Tuning a minibinder against a Mesotoga rubrerythrin domain

The target is a rubrerythrin diiron-binding domain-containing protein from Mesotoga: MITVGDMLDIALRIESVGYSYYQKLSEKTSGEVKSLFVKLATQEREHAAVFRKMLKDADNSLIAKDWEDNVGYLKSYAEISIFPRTESIDVPDNINKAISSAVEVEKDSIIFYSDLSSFIPDCKELKDIIEEERRHLHDLVKLYGSI

The starting binder has 72 residues: ESEEDKRDFELLKILFELLKEQFQKIIKAIQEGGDPKIIDAKFRRRKMLKEQIRDVVERLLKRNAERKKAAQ

In silico complex, binder last:
């Protein structure tokens, strides 16, 4: 069974792991690259605070109950496949490998948060977070290979 | 940033929107008690869109890495 609260808890975990990941990257870098990772870490922490507030306020109605514990929805959720990736907080020693791993998480986060927005209509905070995640993806892709 | 990169980032934006639209169609079909085989086909279409996103991201990463090697 899956609720909006369950999805918000996942979102909170993604942002918390992302904060730690970018903070560790900032400690391994300098100059403009460090400044980017500090910015990303700060924004992930701000996103976590937003998700924490949304989770506190969430209606815990069952999504799956209304959808007959639908196999099709569970298949789509499983295809997001971001849980195992967000449980890893080790930063690879190769900085470009670390960046490419972050790109994968940002891509999957955009997909996951977009799906979440279907259950929380007209949420400006979530729309803003999704747009910031798109900017994270853009910035990380541009950084890749430049170090 | 090359013109190819700009087109690929615009393509990613389009693909993310298409993926969201397909998910909304899947939600509606489930809520209306739609045919499981039709719903499964919609999930398969969504998987293809995810693979397209992966391919565009990989292309961007590869192109940027090649530019940096050439600049060394």
């Amino acid at each position: 069974m899956i609720t909006v609260g369950d999805m918000l808890d996942i979102a909170l975990r993604i942002e918390s792991v992302g904060y730690s990941y970018y903070q560790k990257l900032s400690e391994k870098t300098s100059g403009e690259v460090k400044s980017l990772f500090v910015k990303l870490a700060t924004q992930e922490r701000e996103h976590a605070a937003v998700f924490r507030k949304m989770l506190k306020d969430a209606d815990n109605s069952l999504i799956a109950k209304d959808w007959e514990d639908n196999v099709g929805y569970l298949k789509s959720y499983a295809e997001i496949s971001i849980f195992p990736r967000t449980e890893s907080i080790d930063v690879p020693d190769n900085i470009n490998k670390a960046i490419s791993s972050a790109v994968e998480v940002e891509k999957d986060s955009i997909i996951f948060y977009s799906d979440l927005s279907s259950f929380i209509p007209d949420c400006k905070e979530l729309k803003d977070i999704i747009e910031e995640e798109r900017r994270h993806l853009h910035d990380l892709v541009k950084l890749y290979g430049s170090i | 940033e090359s013109e190819e990169d700009k087109r690929d980032f615009e393509l990613l934006k389009i693909l993310f929107e298409l993926l969201k639209e397909q998910f909304q169609k899947i939600i509606k079909a489930i809520q209306e008690g739609g045919d499981p085989k039709i719903i499964d086909a919609k999930f398969r279409r969504r998987k293809m869109l995810k693979e397209q996103i992966r391919d565009v991201v990989e292309r961007l990463l590869k192109r940027n890495a090649e530019r940096k090697k050439a600049a060394q």

The binder lays two helices across a mostly helical site, which spans the target's Trp67 to Tyr77, Val103 to Phe119, and Arg134 to Ser146. All structures and binding effects here are computed, with nothing measured. Each candidate adds one mutation to the working design, the best binder so far.

1. Problem: The binder's Phe23, in the first helix, rests against the target's Asp115, Ser118 and Phe119. What is the predicted outcome of isoleucine in place of Phe23? Solution: Greatly impaired binding, so phenylalanine stays. The candidate has no reliable docked position. Isoleucine is hydrophobic too, but probably cannot cover the same surface as a flat ring.

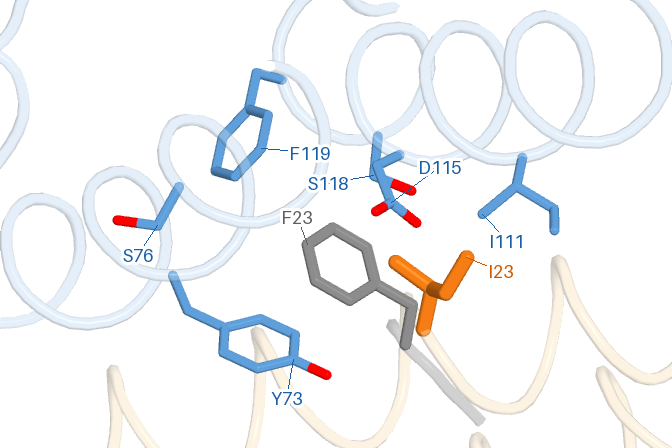
Isoleucine in place of Phe23 near the target's Asp115, Ser118 and Phe119, with the old side chain gray, the new one orange and target residues blue. Here and below, any dashes link polar atoms that lie close in one sampled model; a bond that most other predictions lack is treated as absent in the text.

2. Problem: Also in the first helix, Phe9 lies on the target's His138 and Val141. Arginine in place of Phe9 would impair recognition: true? Solution: True, and severely, by the prediction. The complex becomes uncertain and the mutation is dropped. A flexible, charged side chain is likely a poor substitute for a ring against histidine and valine.

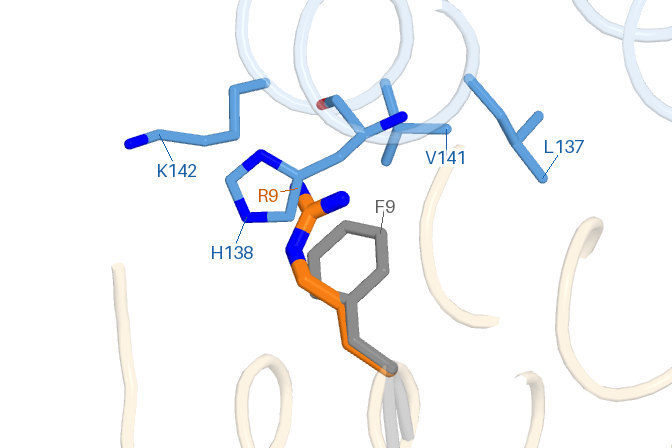
Arginine in place of Phe9, overlaid on the earlier pose beside the target's His138 and Val141.

3. Problem: Arg46, in the binder's second helix, forms a salt bridge with the target's Asp115. How would you describe the impact of glutamine in place of Arg46? Solution: Strongly negative for predicted binding, so arginine remains. No dependable arrangement emerges. Glutamine is shorter and neutral, which suggests that Asp115 needs a positive partner within reach.

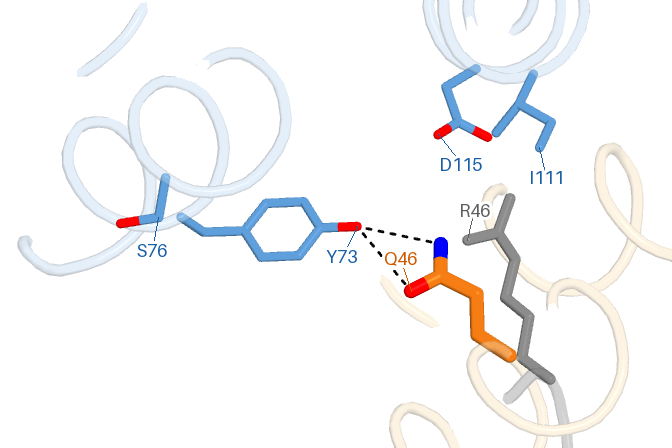
Glutamine in place of Arg46, with the target's Tyr73, Ile111 and Asp115.

4. Problem: Ile30, late in the first helix, touches the target's Trp67 and Asn70. Does valine in place of Ile30 hold the target more firmly? Solution: Yes, far more firmly in the model, and this becomes the working design. Val30 meets the target's Asn70 and Tyr73, while the binder's Glu1 loses its salt bridge to the target's Lys142. A smaller side chain may let the helix settle more comfortably, though the contacts hardly explain so large a gain.

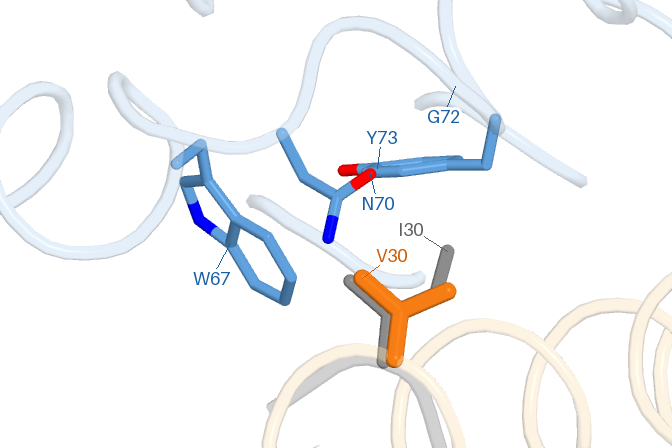
Valine in place of Ile30, with the target's Trp67, Asn70 and Tyr73.

5. Problem: Back at the ring that covers the target's His138 and Val141, does leucine in place of Phe9 give the target a stronger partner? Solution: No, a much weaker one is predicted, and Phe9 is kept. The binder's placement is left in doubt. Leucine preserves the greasy character, so hydrophobicity alone seems insufficient here.

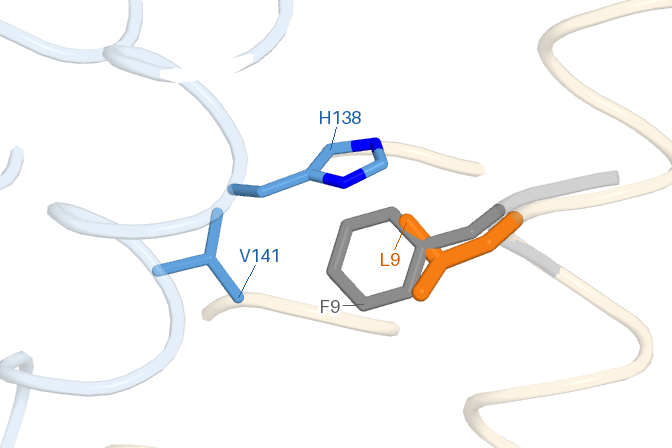
Leucine in place of Phe9, superimposed on the earlier pose with the target's His138 and Val141.

6. Problem: Ile27, in the first helix, sits against the target's Trp67 and Phe119. Does the candidate with valine in place of Ile27 outperform the working design? Solution: It does in predicted binding, and it takes over. Val27 keeps both aromatic partners. The binder's Lys20 now reaches the target's Ser114, and Val30 shifts from the target's Asn70 and Tyr73 to Trp67. Removing a little bulk may allow this end of the helix to seat better.

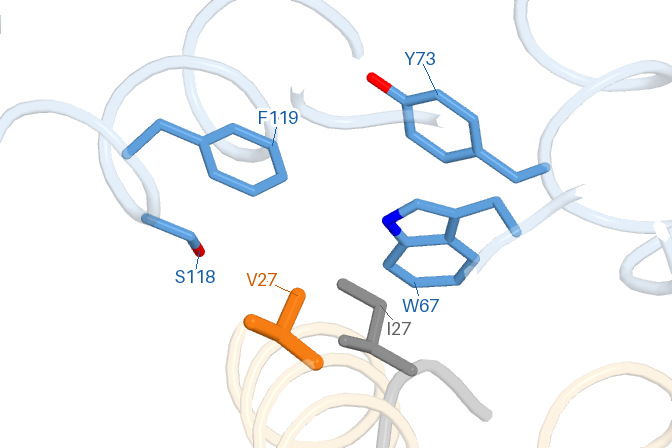
Valine in place of Ile27, with the target's Trp67 and Phe119.

7. Problem: Phe9 still leans on the target's His138 and Val141. What binding outcome is expected from serine in place of Phe9? Solution: Heavily impaired binding, and the candidate is set aside. Ser9 only grazes His138, and the binder's Val27 loses the target's Trp67. A small polar side chain presumably leaves bare the patch that the ring covers.

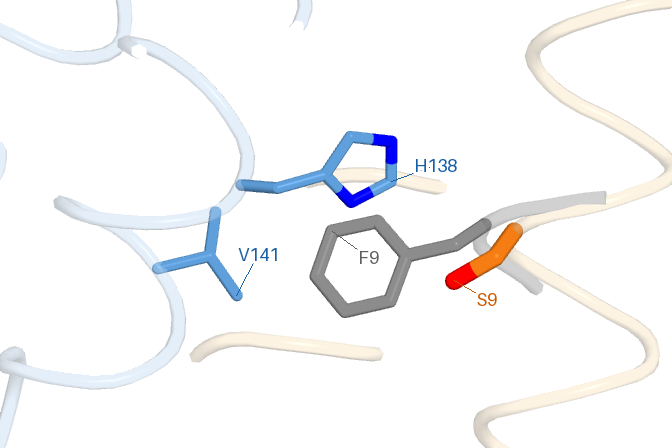
Serine in place of Phe9, with the target's His138 and Val141.

8. Problem: Lys50, in the second helix, lies along the target's Ile111. Arginine in place of Lys50 would impair recognition: true? Solution: True, predicted recognition falls, so lysine stays. Arg50 merely brushes the target's Ile80 and Ile111. The binder's Phe23 gains the target's Trp67, and its Arg46 hydrogen-bonds to the target's Tyr77, without making up the difference. Since the charge is unchanged, the packing of lysine's slim hydrocarbon stem probably matters.

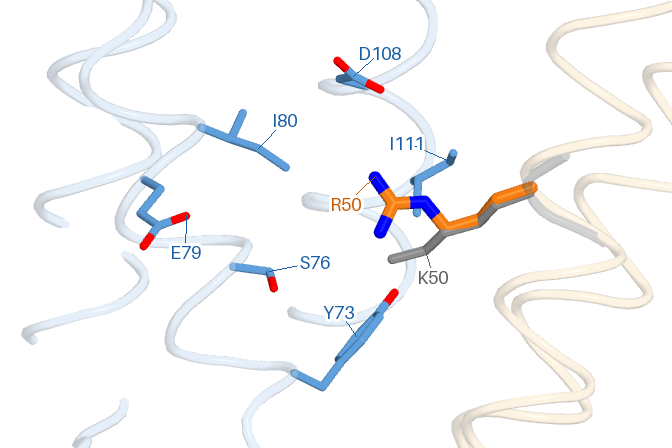
Arginine in place of Lys50, with the target's Ile80, Asp108 and Ile111.

9. Problem: Phe16, midway along the first helix, nestles among the target's Lys107, Ile110, Ile111 and Leu137. What is the impact of leucine in place of Phe16? Solution: Very negative for modelled binding, and it is not adopted. Leu16 holds on to Ile110 alone, and the binder's Glu17 loses its salt bridge to the target's Arg134. Leucine appears too small to span this largely hydrophobic patch.

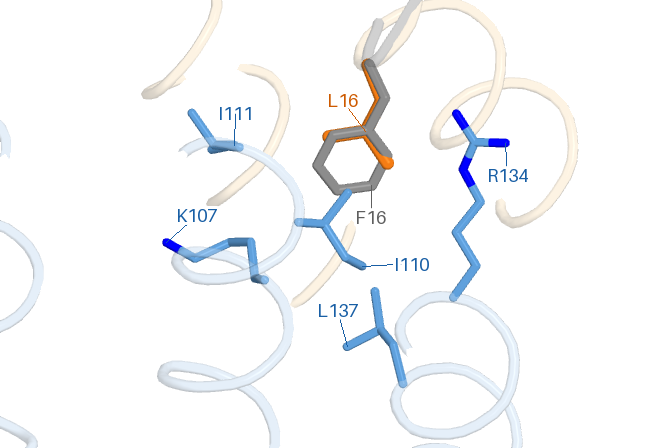
Leucine in place of Phe16, with the target's Lys107, Ile110, Ile111 and Leu137.

10. Problem: Phe43, in the second helix, contacts the target's Asn70 and Tyr73. Is the target held more firmly with alanine in place of Phe43? Solution: No, about as firmly, according to the prediction, and the working design stands. Ala43 has no lasting contact with the target. The ring evidently touches the surface without contributing much.

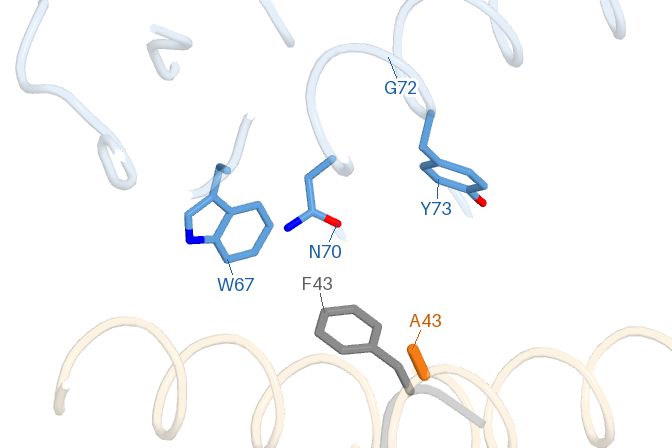
Alanine in place of Phe43, with the target's Asn70 and Tyr73.

11. Problem: At that same spot by the target's Asn70 and Tyr73, does leucine in place of Phe43 make a stronger partner? Solution: No, a roughly equivalent one is predicted, so Phe43 remains. Leu43 skims Tyr73, which the binder's Val30 now touches too, while its Phe16 loses the target's Lys107. Side-chain size seems to matter little here.

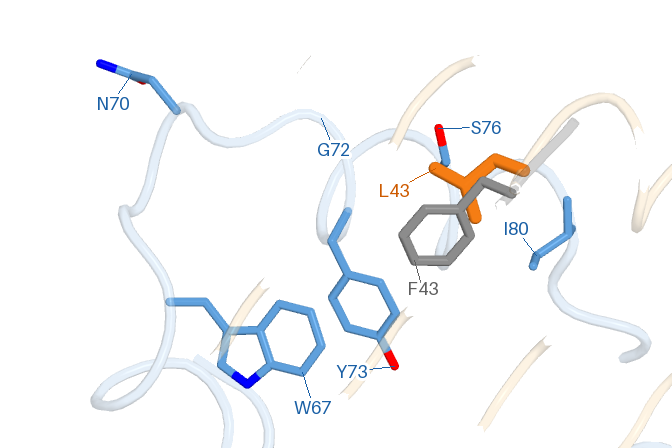
Leucine in place of Phe43, with the target's Asn70 and Tyr73.

12. Problem: Would isoleucine in place of Phe9, the ring on the target's His138 and Val141, outperform the working design? Solution: No, its computed binding falls far short, and it is discarded. No convincing complex forms. As with leucine, a branched aliphatic group apparently cannot replace a broad aromatic face.

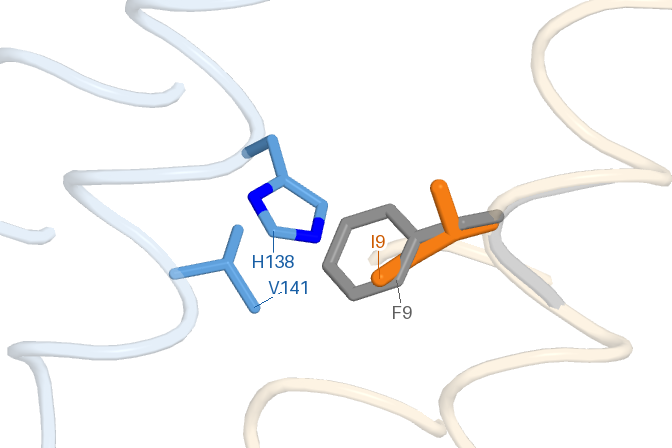
Isoleucine in place of Phe9, laid over the earlier pose with the target's His138 and Val141.

13. Problem: Leu60, in the second helix, makes only glancing contact with the target's Val141. What is the predicted outcome of asparagine in place of Leu60? Solution: Sharply impaired binding with no trustworthy docking, so leucine is retained. Such a light contact does not explain the drop. Leucine may support the binder's own fold, and asparagine is both polar and a poor helix former.

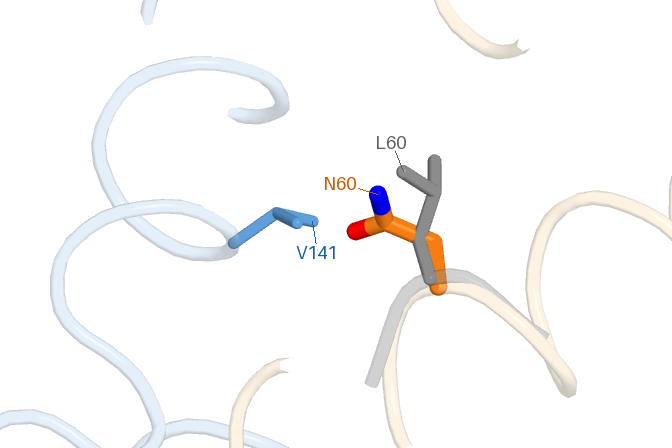
Asparagine in place of Leu60, overlaid on the earlier pose beside the target's Val141.

14. Problem: Phe23 continues to cover the target's Asp115, Ser118 and Phe119. Valine in place of Phe23 would impair recognition: true? Solution: True, predicted recognition suffers badly, and the working design is unchanged. The binding geometry is unresolved. Valine is smaller even than isoleucine and likely leaves a gap beside Phe119.

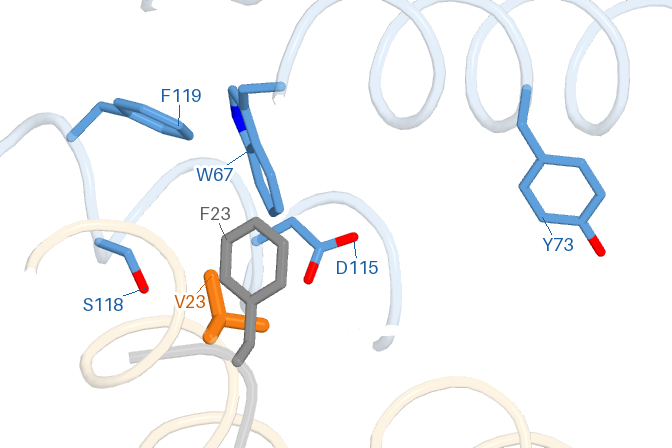
Valine in place of Phe23, with the target's Asp115, Ser118 and Phe119.

15. Problem: In the working design, Glu1 at the binder's looped tip again forms a salt bridge with the target's Lys142. What is the impact of glutamine in place of Glu1? Solution: Strongly negative for expected binding, so glutamate stays. Gln1 makes only faint contact with the target's His138 and Lys142, and the binder's Lys20 leaves the target's Ser114. The lost charge may be responsible, although candidate 4 improves without this bridge, so the explanation is incomplete.

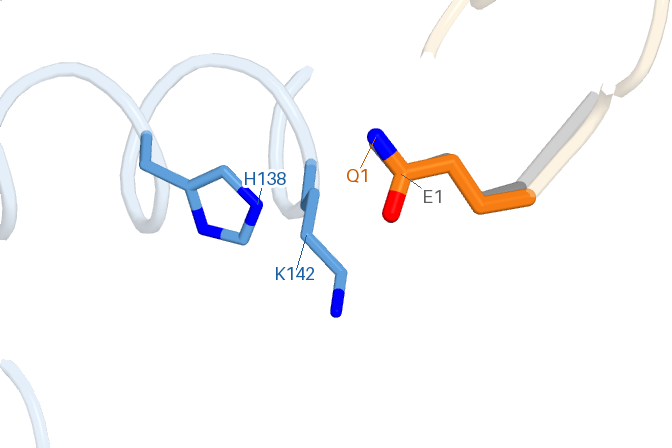
Glutamine in place of Glu1, with the target's His138 and Lys142.

16. Problem: Does glutamate in place of Phe23, which faces the target's Asp115, Ser118 and Phe119, hold the target more firmly? Solution: No, far less firmly in the model, and the mutation is rejected. The candidate finds no credible position. Like isoleucine and valine, glutamate lacks the ring, and it may also repel Asp115.

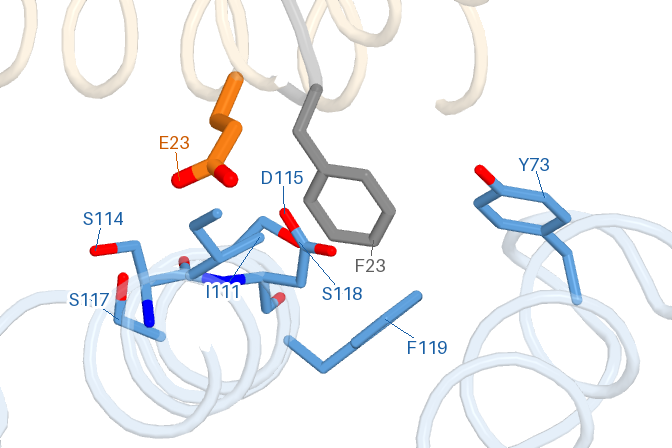
Glutamate in place of Phe23, with the target's Asp115, Ser118 and Phe119.

17. Problem: Leu61, in the second helix, fits against the target's Val103, Val141 and Tyr144. Does tyrosine in place of Leu61 make a stronger partner? Solution: No, a far weaker one is predicted, and leucine is kept. Tyr61 retains Val141 and Tyr144 but trades Val103 for the target's Ser100, while the binder's Phe9 gains the target's Lys142. The longer, hydroxyl-tipped ring probably overshoots a space suited to leucine.

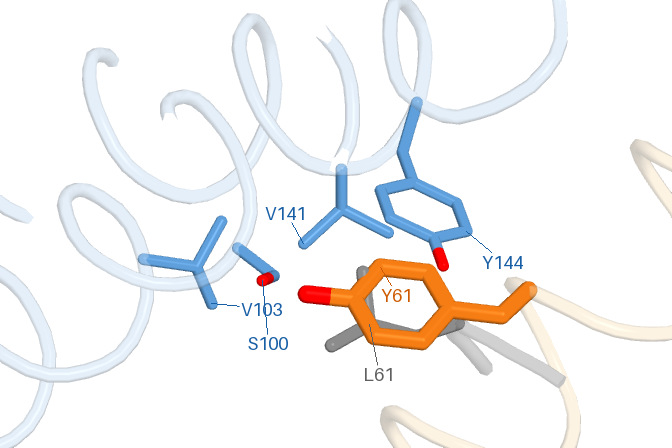
Tyrosine in place of Leu61, with the target's Ser100, Val103, Val141 and Tyr144.

18. Problem: With Phe9 on the target's His138 and Val141, does tryptophan in place of Phe9 outperform the working design? Solution: Yes, predicted binding improves, and the mutation is carried forward. Trp9 keeps both partners and adds the target's Leu137. The gain comes even though the binder's Lys20 loses the target's Ser114 and its Glu58 approaches the like-charged Glu104 of the target. The larger ring system likely preserves aromatic packing while covering more hydrophobic surface.

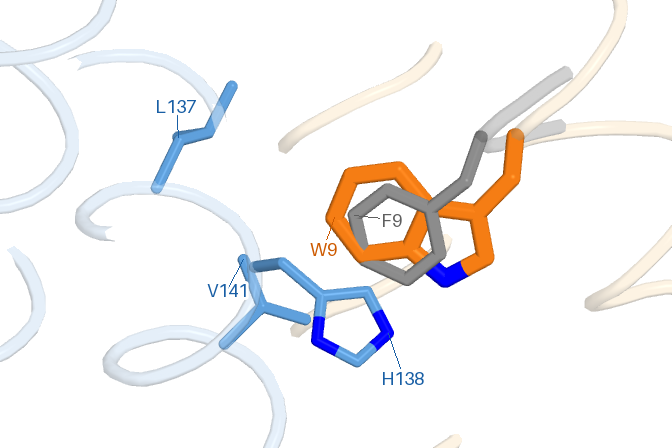
Tryptophan in place of Phe9, with the target's Leu137, His138 and Val141.

The best design overall has tryptophan in place of Phe9 and valine in place of both Ile27 and Ile30. Its interface is confidently modelled, and its predicted binding is far better than the start's: ESEEDKRDWELLKILFELLKEQFQKIVKAVQEGGDPKIIDAKFRRRKMLKEQIRDVVERLLKRNAERKKAAQ

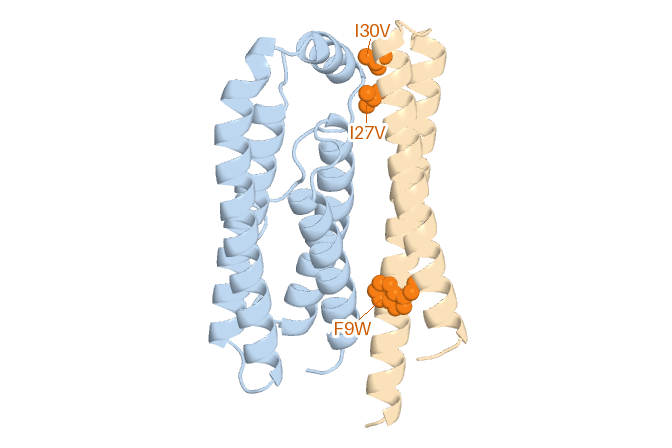
The whole final complex, with the target pale blue, the binder pale orange and the mutated side chains as orange spheres.

So what does this target want? The predictions favor a row of aromatic side chains on the binder's first helix: Trp9 over the target's Leu137, His138 and Val141, Phe16 over Ile110, Ile111 and Leu137, and Phe23 over Leu74, Asp115, Ser118 and Phe119. Farther along, they prefer valine to isoleucine at binder positions 27 and 30.

On the second helix, they favor Arg46 paired with the target's Asp115, Lys50 along its Ile111, and Leu61 against its Val103, Val141 and Tyr144. The binder's Leu60 and Glu1 are also worth keeping, for less clear reasons, while position 43 tolerates smaller side chains. The binder's Asn64 and Lys68 hydrogen-bond to the target's tail, but no candidate tests them.

The changes to avoid, by these predictions, are replacing the three anchoring rings with nonaromatic side chains, neutralizing Arg46 or Glu1, making position 60 polar, and putting bulkier groups at positions 50 and 61.